# Fitting a minibinder to an archaeal winged helix domain

A helical surface that mixes greasy and charged side chains poses an awkward problem: a binder has to cover the hydrocarbon without stranding charges away from water. The ArnR1-like winged helix-turn-helix domain-containing protein from a Hadesarchaea archaeon offers such a site, with isoleucine, leucine and valine set among glutamate, lysine and arginine.

Target sequence: MAVRDVIRWLGESEHAKKVFEEIGKGRIGAMELGKSLGMKWWLLRHILEELKEEGLVTEEEDGYVLTQKGEEVREILGSLEKVKEV

Starting minibinder, 72 residues: NNPDSSSELFFEAIRIIRRAINKARREGKLKEKAAKLREIAKRLLDLAKRKEGASGQAVKEFEKLIKLLEAQ

Predicted complex (target, then binder):
């Protein structure tokens, strides 16, 4: 997926957005993500691989965290969510 | 395409704000919404300056949006 489409992808995919936002709250493992979001493992695994491919998250020993690019995207998305409220 | 990745994110944000301006204009609500949209654009301008520098192309586009919104 082209880098310029990341914001659109997260805005259009509720599942990808939920996973991304939950990781943005802090380190979290795949099992707790699935439990917290009520998400089937095959879908969560697919979304996590896409988030890793886009360079937004990385898997560390004890779970997923945002990369620096992921933090930048999170800041932009946070600002843009306020546009929807206007 | 690593050198342009931040720029692409900012340009997508610019498009989203532009669409919100156009929607507000169509609804006759731009004057009442302009201050909030300007605040959002200014936050993104500051972020773009930190990531790309003050002379970046995204910075220039955010400045244009802010000026348009200030005229309301």
């Amino acid at each position: 997926m082209a880098v310029r489409d990341v914001i659109r992808w997260l805005g259009e995919s509720e599942h990808a957005k939920k996973v991304f936002e939950e990781i943005g709250k802090g380190r979290i493992g795949a099992m707790e993500l699935g439990k917290s979001l009520g998400m089937k493992w095959w879908l969560l695994r697919h979304i996590l691989e896409e988030l890793k491919e886009e360079g937004l998250v990385t898997e560390e020993e004890d779970g997923y965290v945002l990369t620096q690019k992921g933090e930048e995207v999170r800041e932009i998305l946070g600002s843009l969510e306020k546009v929807k409220e206007v | 395409n690593n050198p342009d990745s931040s720029s692409e994110l900012f340009f997508e944000a610019i498009r989203i704000i532009r669409r919100a301006i156009n929607k507000a204009r169509r609804e006759g609500k731009l004057k009442e919404k302009a201050a909030k949209l300007r605040e959002i654009a200014k936050r993104l301008l500051d972020l773009a300056k930190r990531k790309e520098g003050a002379s970046g192309q995204a910075v220039k586009e955010f400045e244009k949006l802010i000026k348009l919104l200030e005229a309301q």

All structures and binding effects described here were computed, not measured. Each variant carried one binder substitution and was compared with the template, the best design up to that point.

## Position 44 and the periphery

The first variant, p.Leu44Lys, replaced a second-helix leucine that rested against the target's Ile76 and Ser79. Against the template, it lost on predicted binding by a wide margin. No reliable bound arrangement emerged, perhaps because a charged amine is costly to bury beside isoleucine.

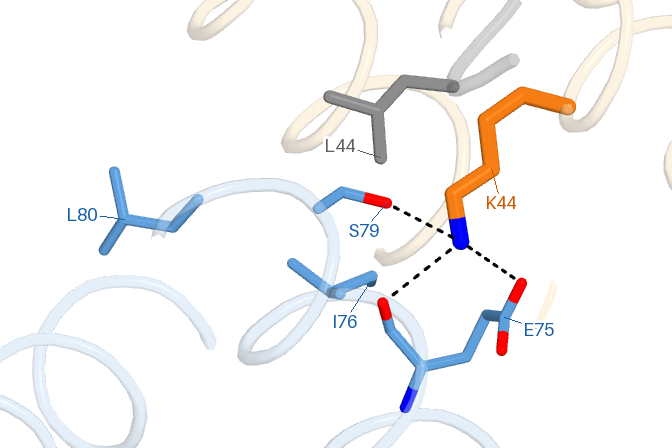
The p.Leu44Lys site near target Glu75, Ile76, Ser79 and Leu80, with the old side chain gray, the new one orange and target residues blue. These views use one predicted model apiece and draw its polar contacts as dashes; a bond that most other predictions lack is treated as absent in the text.

Also on the second helix, p.Arg38Ala shortened an arginine with no lasting target contact. With this substitution, the binder was predicted to bind about as tightly. Alanine made no steady contact either, so the interface presumably had little to lose.

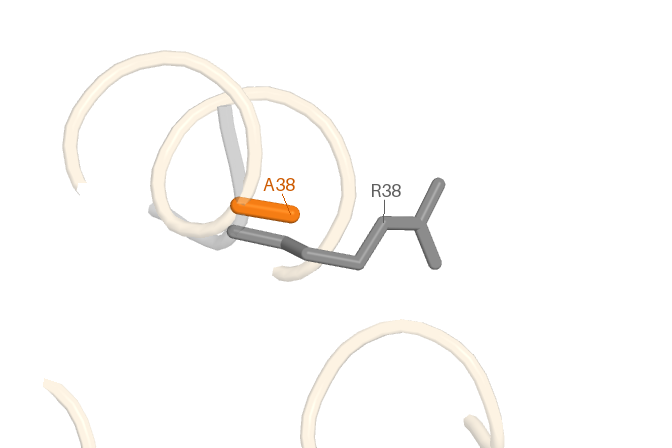
The p.Arg38Ala site, with no target residue near enough to draw.

On the first helix, p.Arg19Asn removed a positive charge lying near the target's Arg8. Swapped into the template, it boosted predicted binding. Asn19 formed no persistent contact, which suggests that the benefit came from relieving repulsion. This variant became the template.

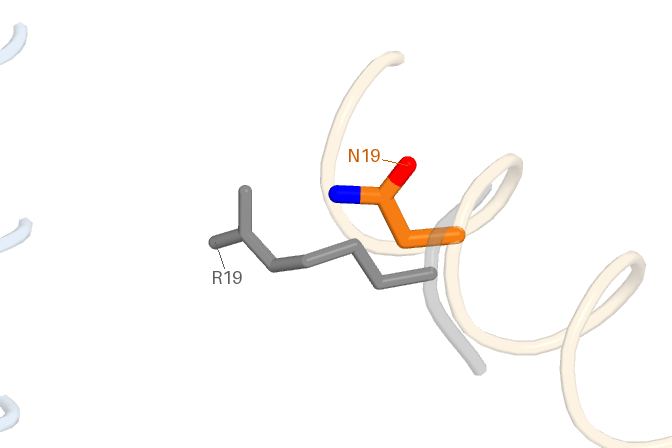
The p.Arg19Asn site, with no target residue within drawing range.

At the start of that helix, p.Pro3Thr changed a proline that had no regular partner on the target. It was predicted to leave complex formation essentially unaffected. Threonine also stayed out of the interface, and the proline was kept.

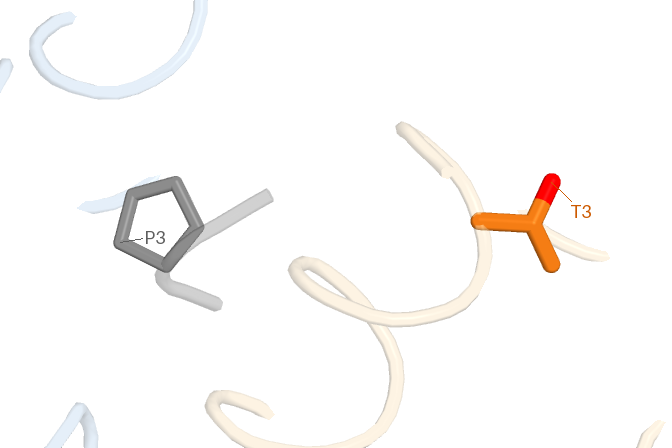
The p.Pro3Thr site, with the old binder overlaid on the new pose and no target residue close enough to show.

## The middle of the two helices

In p.Ile40Trp, a large ring replaced a second-helix isoleucine lying against target Lys82 and Val83. The result was predicted to be a much poorer binder than the template. Tryptophan kept both partners and reached target Ser79, but the binder's Leu9 lost target Ile76. The ring's bulk may have disturbed the fit farther along the interface.

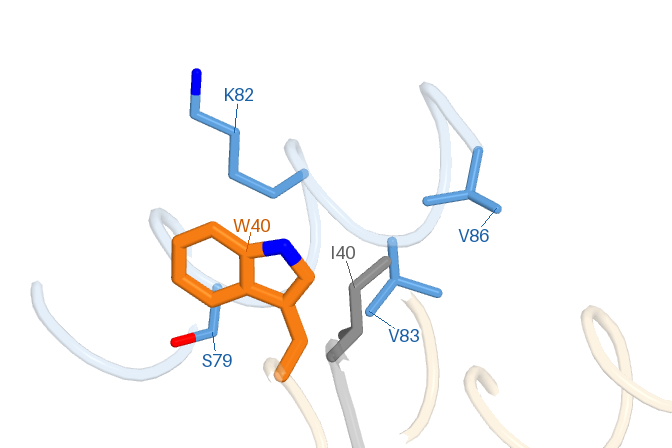
The p.Ile40Trp site with target Ser79, Lys82, Val83 and Val86.

The substitution p.Glu12Asp shortened a first-helix side chain that touched target Arg4 and Ile7. Against the template, it lost on computed binding. Asp12 retained only Ile7, although the binder's Ile40 picked up target Ser79. Glutamate's extra methylene probably supplied useful reach toward the arginine.

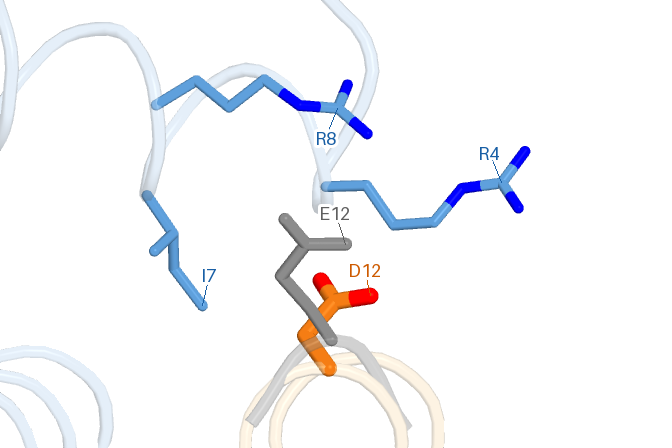
The p.Glu12Asp site with target Arg4, Ile7 and Arg8.

Next, p.Ile40Asp put a short acid in place of the isoleucine facing target Lys82 and Val83. With it, the binder was predicted to bind far less tightly. The complex could not be modelled with confidence. Aspartate holds its charge close to the backbone and offers little hydrocarbon, plausibly a poor match for the valine.

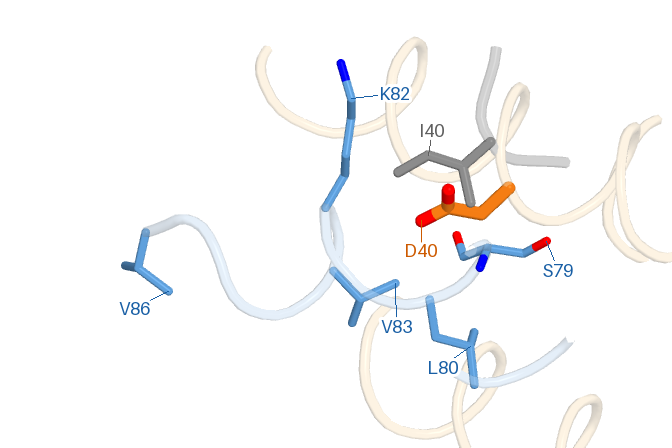
The p.Ile40Asp site with target Ser79, Leu80, Lys82, Val83 and Val86.

On the first helix, p.Ala13Met enlarged an alanine that sat against target Leu80. This change did not appreciably alter predicted binding. Methionine added target Ile76 and Ser79, and the binder's Ile16, Ile40 and Leu47 found new partners, while its Leu9, Phe10 and Glu12 gave some up. The flexible chain seems to have redistributed the packing without improving it, so alanine stayed.

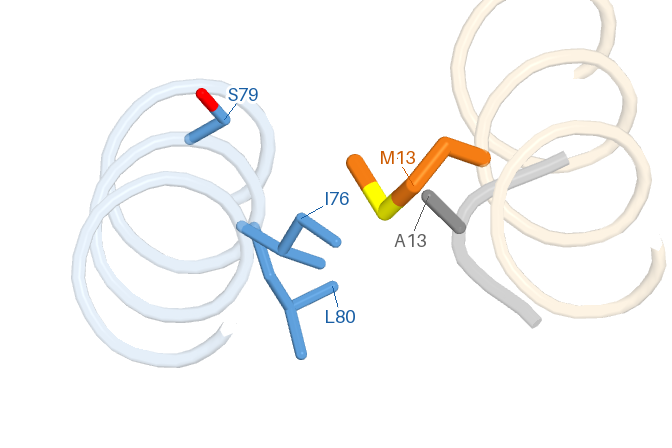
The p.Ala13Met site with target Ile76, Ser79 and Leu80.

With p.Ile40Glu, a longer acid replaced the isoleucine beside target Lys82 and Val83. It left modelled complex formation about where it was, and was not adopted. Glutamate preserved both contacts and hydrogen-bonded to target Ser79, while the binder's Leu47 reached target Ile76. Unlike aspartate, it may be long enough to pack with its stem and satisfy its charged tip, without tryptophan's bulk.

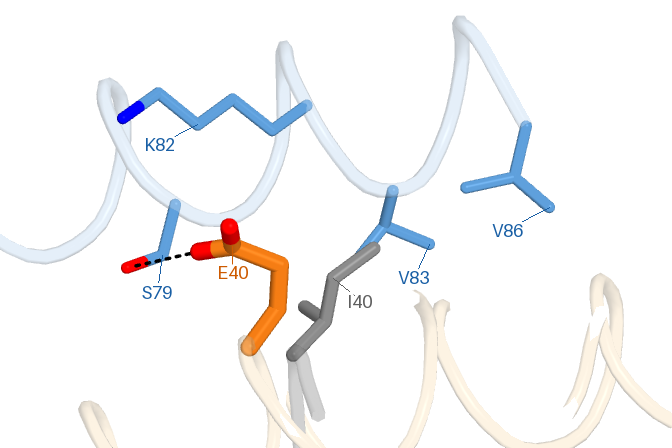
The p.Ile40Glu site with target Ser79, Lys82, Val83 and Val86.

The substitution p.Ala13Phe placed an aromatic ring where alanine met target Leu80. This was predicted to be a poorer binder than the template. Phenylalanine touched the same target residues as methionine had, but the binder shifted. Despite gains elsewhere, including a salt bridge from its Glu8 to target Arg4, its Leu9 and Phe10 lost hydrophobic partners. A rigid ring probably could not adapt to the space as methionine did.

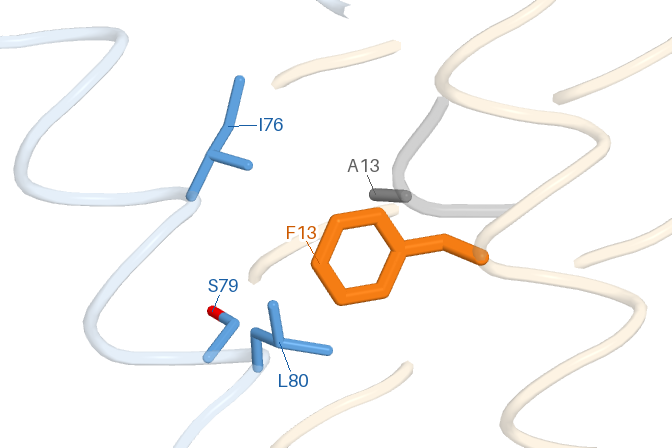
The p.Ala13Phe site with target Ile76, Ser79 and Leu80.

## The ends of the interface

Early in the first helix, p.Glu8Asp trimmed a glutamate that leaned on target Val3. Against the template, it roughly tied on predicted binding and was set aside. Asp8 lost that contact and the binder's Glu12 left target Arg4, while its Leu47 met target Ile76 and its Arg50 paired with target Glu75. These changes may have cancelled out.

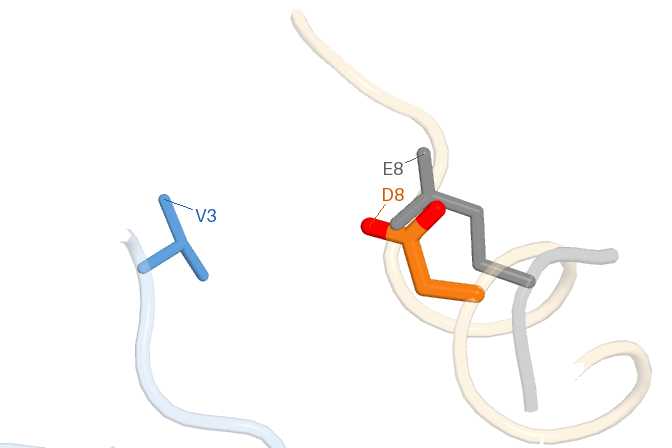
The p.Glu8Asp site with target Val3.

At the opposite end, p.Leu37Ala cut back a second-helix leucine that covered target Val86. With alanine there, the binder was predicted to bind less tightly. The contact vanished and the binder moved: its Leu9 left target Val3 and Ile76, and its Glu12 gained a backbone hydrogen bond to target Ile7 but approached the like-charged target Asp5. Leu37 may therefore help hold the whole binder in register.

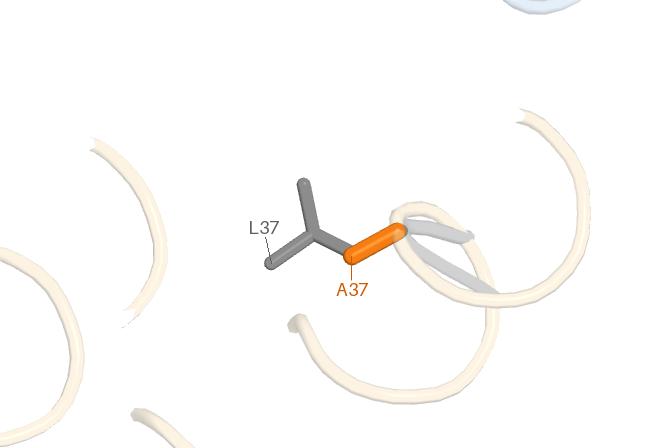
The p.Leu37Ala site, with the old binder overlaid on the new pose and no target residue near enough to draw.

Farther along the second helix, p.Lys51Arg exchanged a lysine that only grazed target Glu72 and Glu75. Swapped into the template, it boosted predicted binding. Arginine lay against Glu72 and formed salt bridges with both acids, probably helped by its longer reach and broad guanidinium group. The binder's Arg50 also paired with Glu75, and its Ile16 gained target Val83, though its Leu9 lost target Ile7. This became the template.

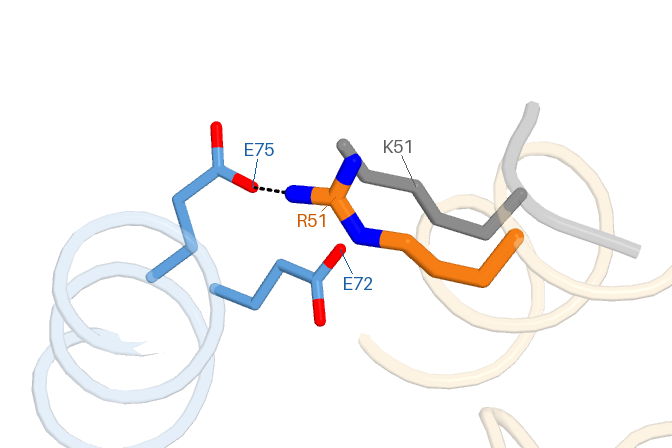
The p.Lys51Arg site with target Glu72 and Glu75.

## Aliphatic side chains on the binding face

The substitution p.Leu9His changed a first-helix leucine that now touched target Val3 and Glu72. It was predicted to disfavor complex formation. Histidine settled among target Val6, Ile7 and Val73, while the binder's Ile16 lost target Val83. A polar ring was presumably ill suited to such greasy neighbors.

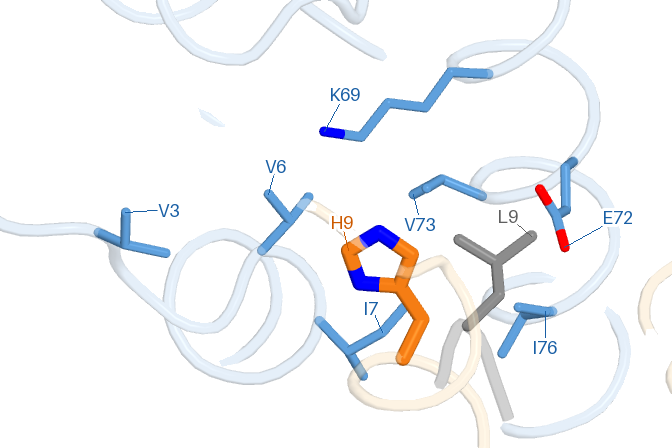
The p.Leu9His site with target Val3, Val6, Ile7, Lys69, Glu72, Val73 and Ile76.

On the second helix, p.Leu47Val shortened a leucine resting on target Glu75. The result was predicted to be a better binder than the template, and replaced it. Valine kept Glu75 and added target Ile76, while the binder's Ile40 reached target Ser79. The smaller side chain may have let the helices nestle closer, though both new contacts had also appeared in variants that brought no gain.

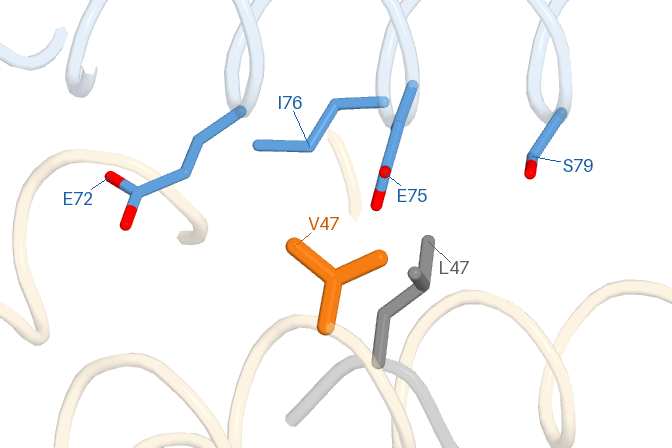
The p.Leu47Val site with target Glu72, Glu75, Ile76 and Ser79.

In p.Ile16Asn, an amide replaced a first-helix isoleucine spanning target Leu80 and Val83. Against the template, it lost heavily on computed binding. Asparagine held only Leu80 and the binder shifted, its Glu12 leaving target Ile7 and Arg8 as its Leu9 regained Ile7. The likely cost was a polar group facing side chains that cannot hydrogen-bond to it.

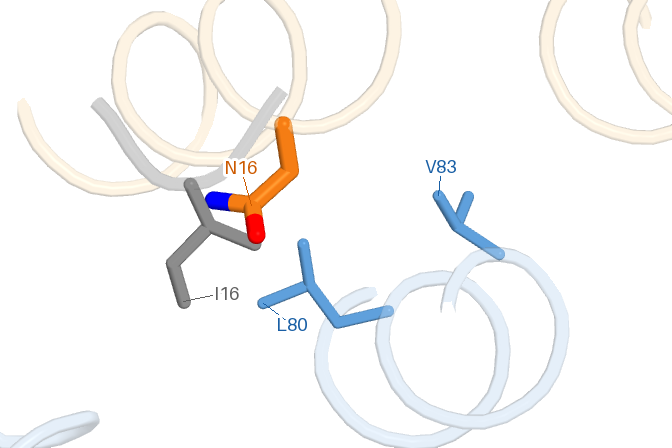
The p.Ile16Asn site with target Leu80 and Val83.

## The whole binding face

The best design carried p.Arg19Asn/p.Leu47Val/p.Lys51Arg. Its predicted binding was far better than that of the starting design, and its interface was modelled with confidence.

Final sequence: NNPDSSSELFFEAIRIIRNAINKARREGKLKEKAAKLREIAKRLLDVAKRREGASGQAVKEFEKLIKLLEAQ

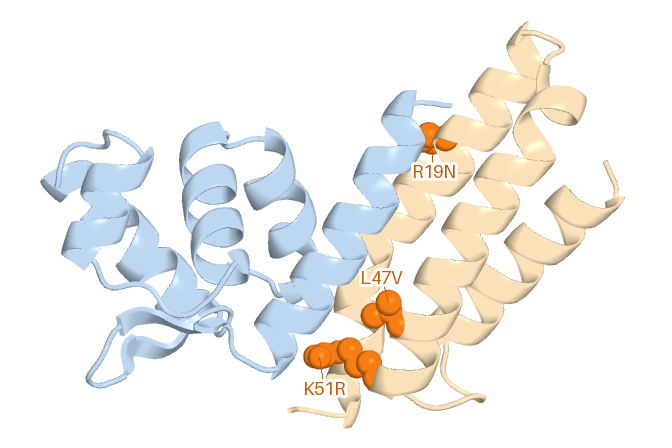
The final complex, with the target pale blue, the binder pale orange and side chains differing from the start as orange spheres.

The predictions favor a hydrophobic strip along the target's last helix and terminal Val86. On the binder, that means Leu9 and Leu44 against target Ile76, Ile16 against target Leu80 and Val83, and Leu37 on target Val86. Binder position 13 suits alanine or flexible methionine, and position 47 suits compact valine. Position 40 needs moderate length with some hydrocarbon, as in isoleucine or glutamate.

Around that strip, the predictions favor arginine at binder position 51 near the target's Glu72 and Glu75, glutamate over aspartate at 12, and neutral asparagine over arginine at 19, near target Arg8. They argue against polar replacements at binder positions 9, 16 and 44, bulky rings at 13 and 40, aspartate at 40, and cutting Leu37 back to alanine.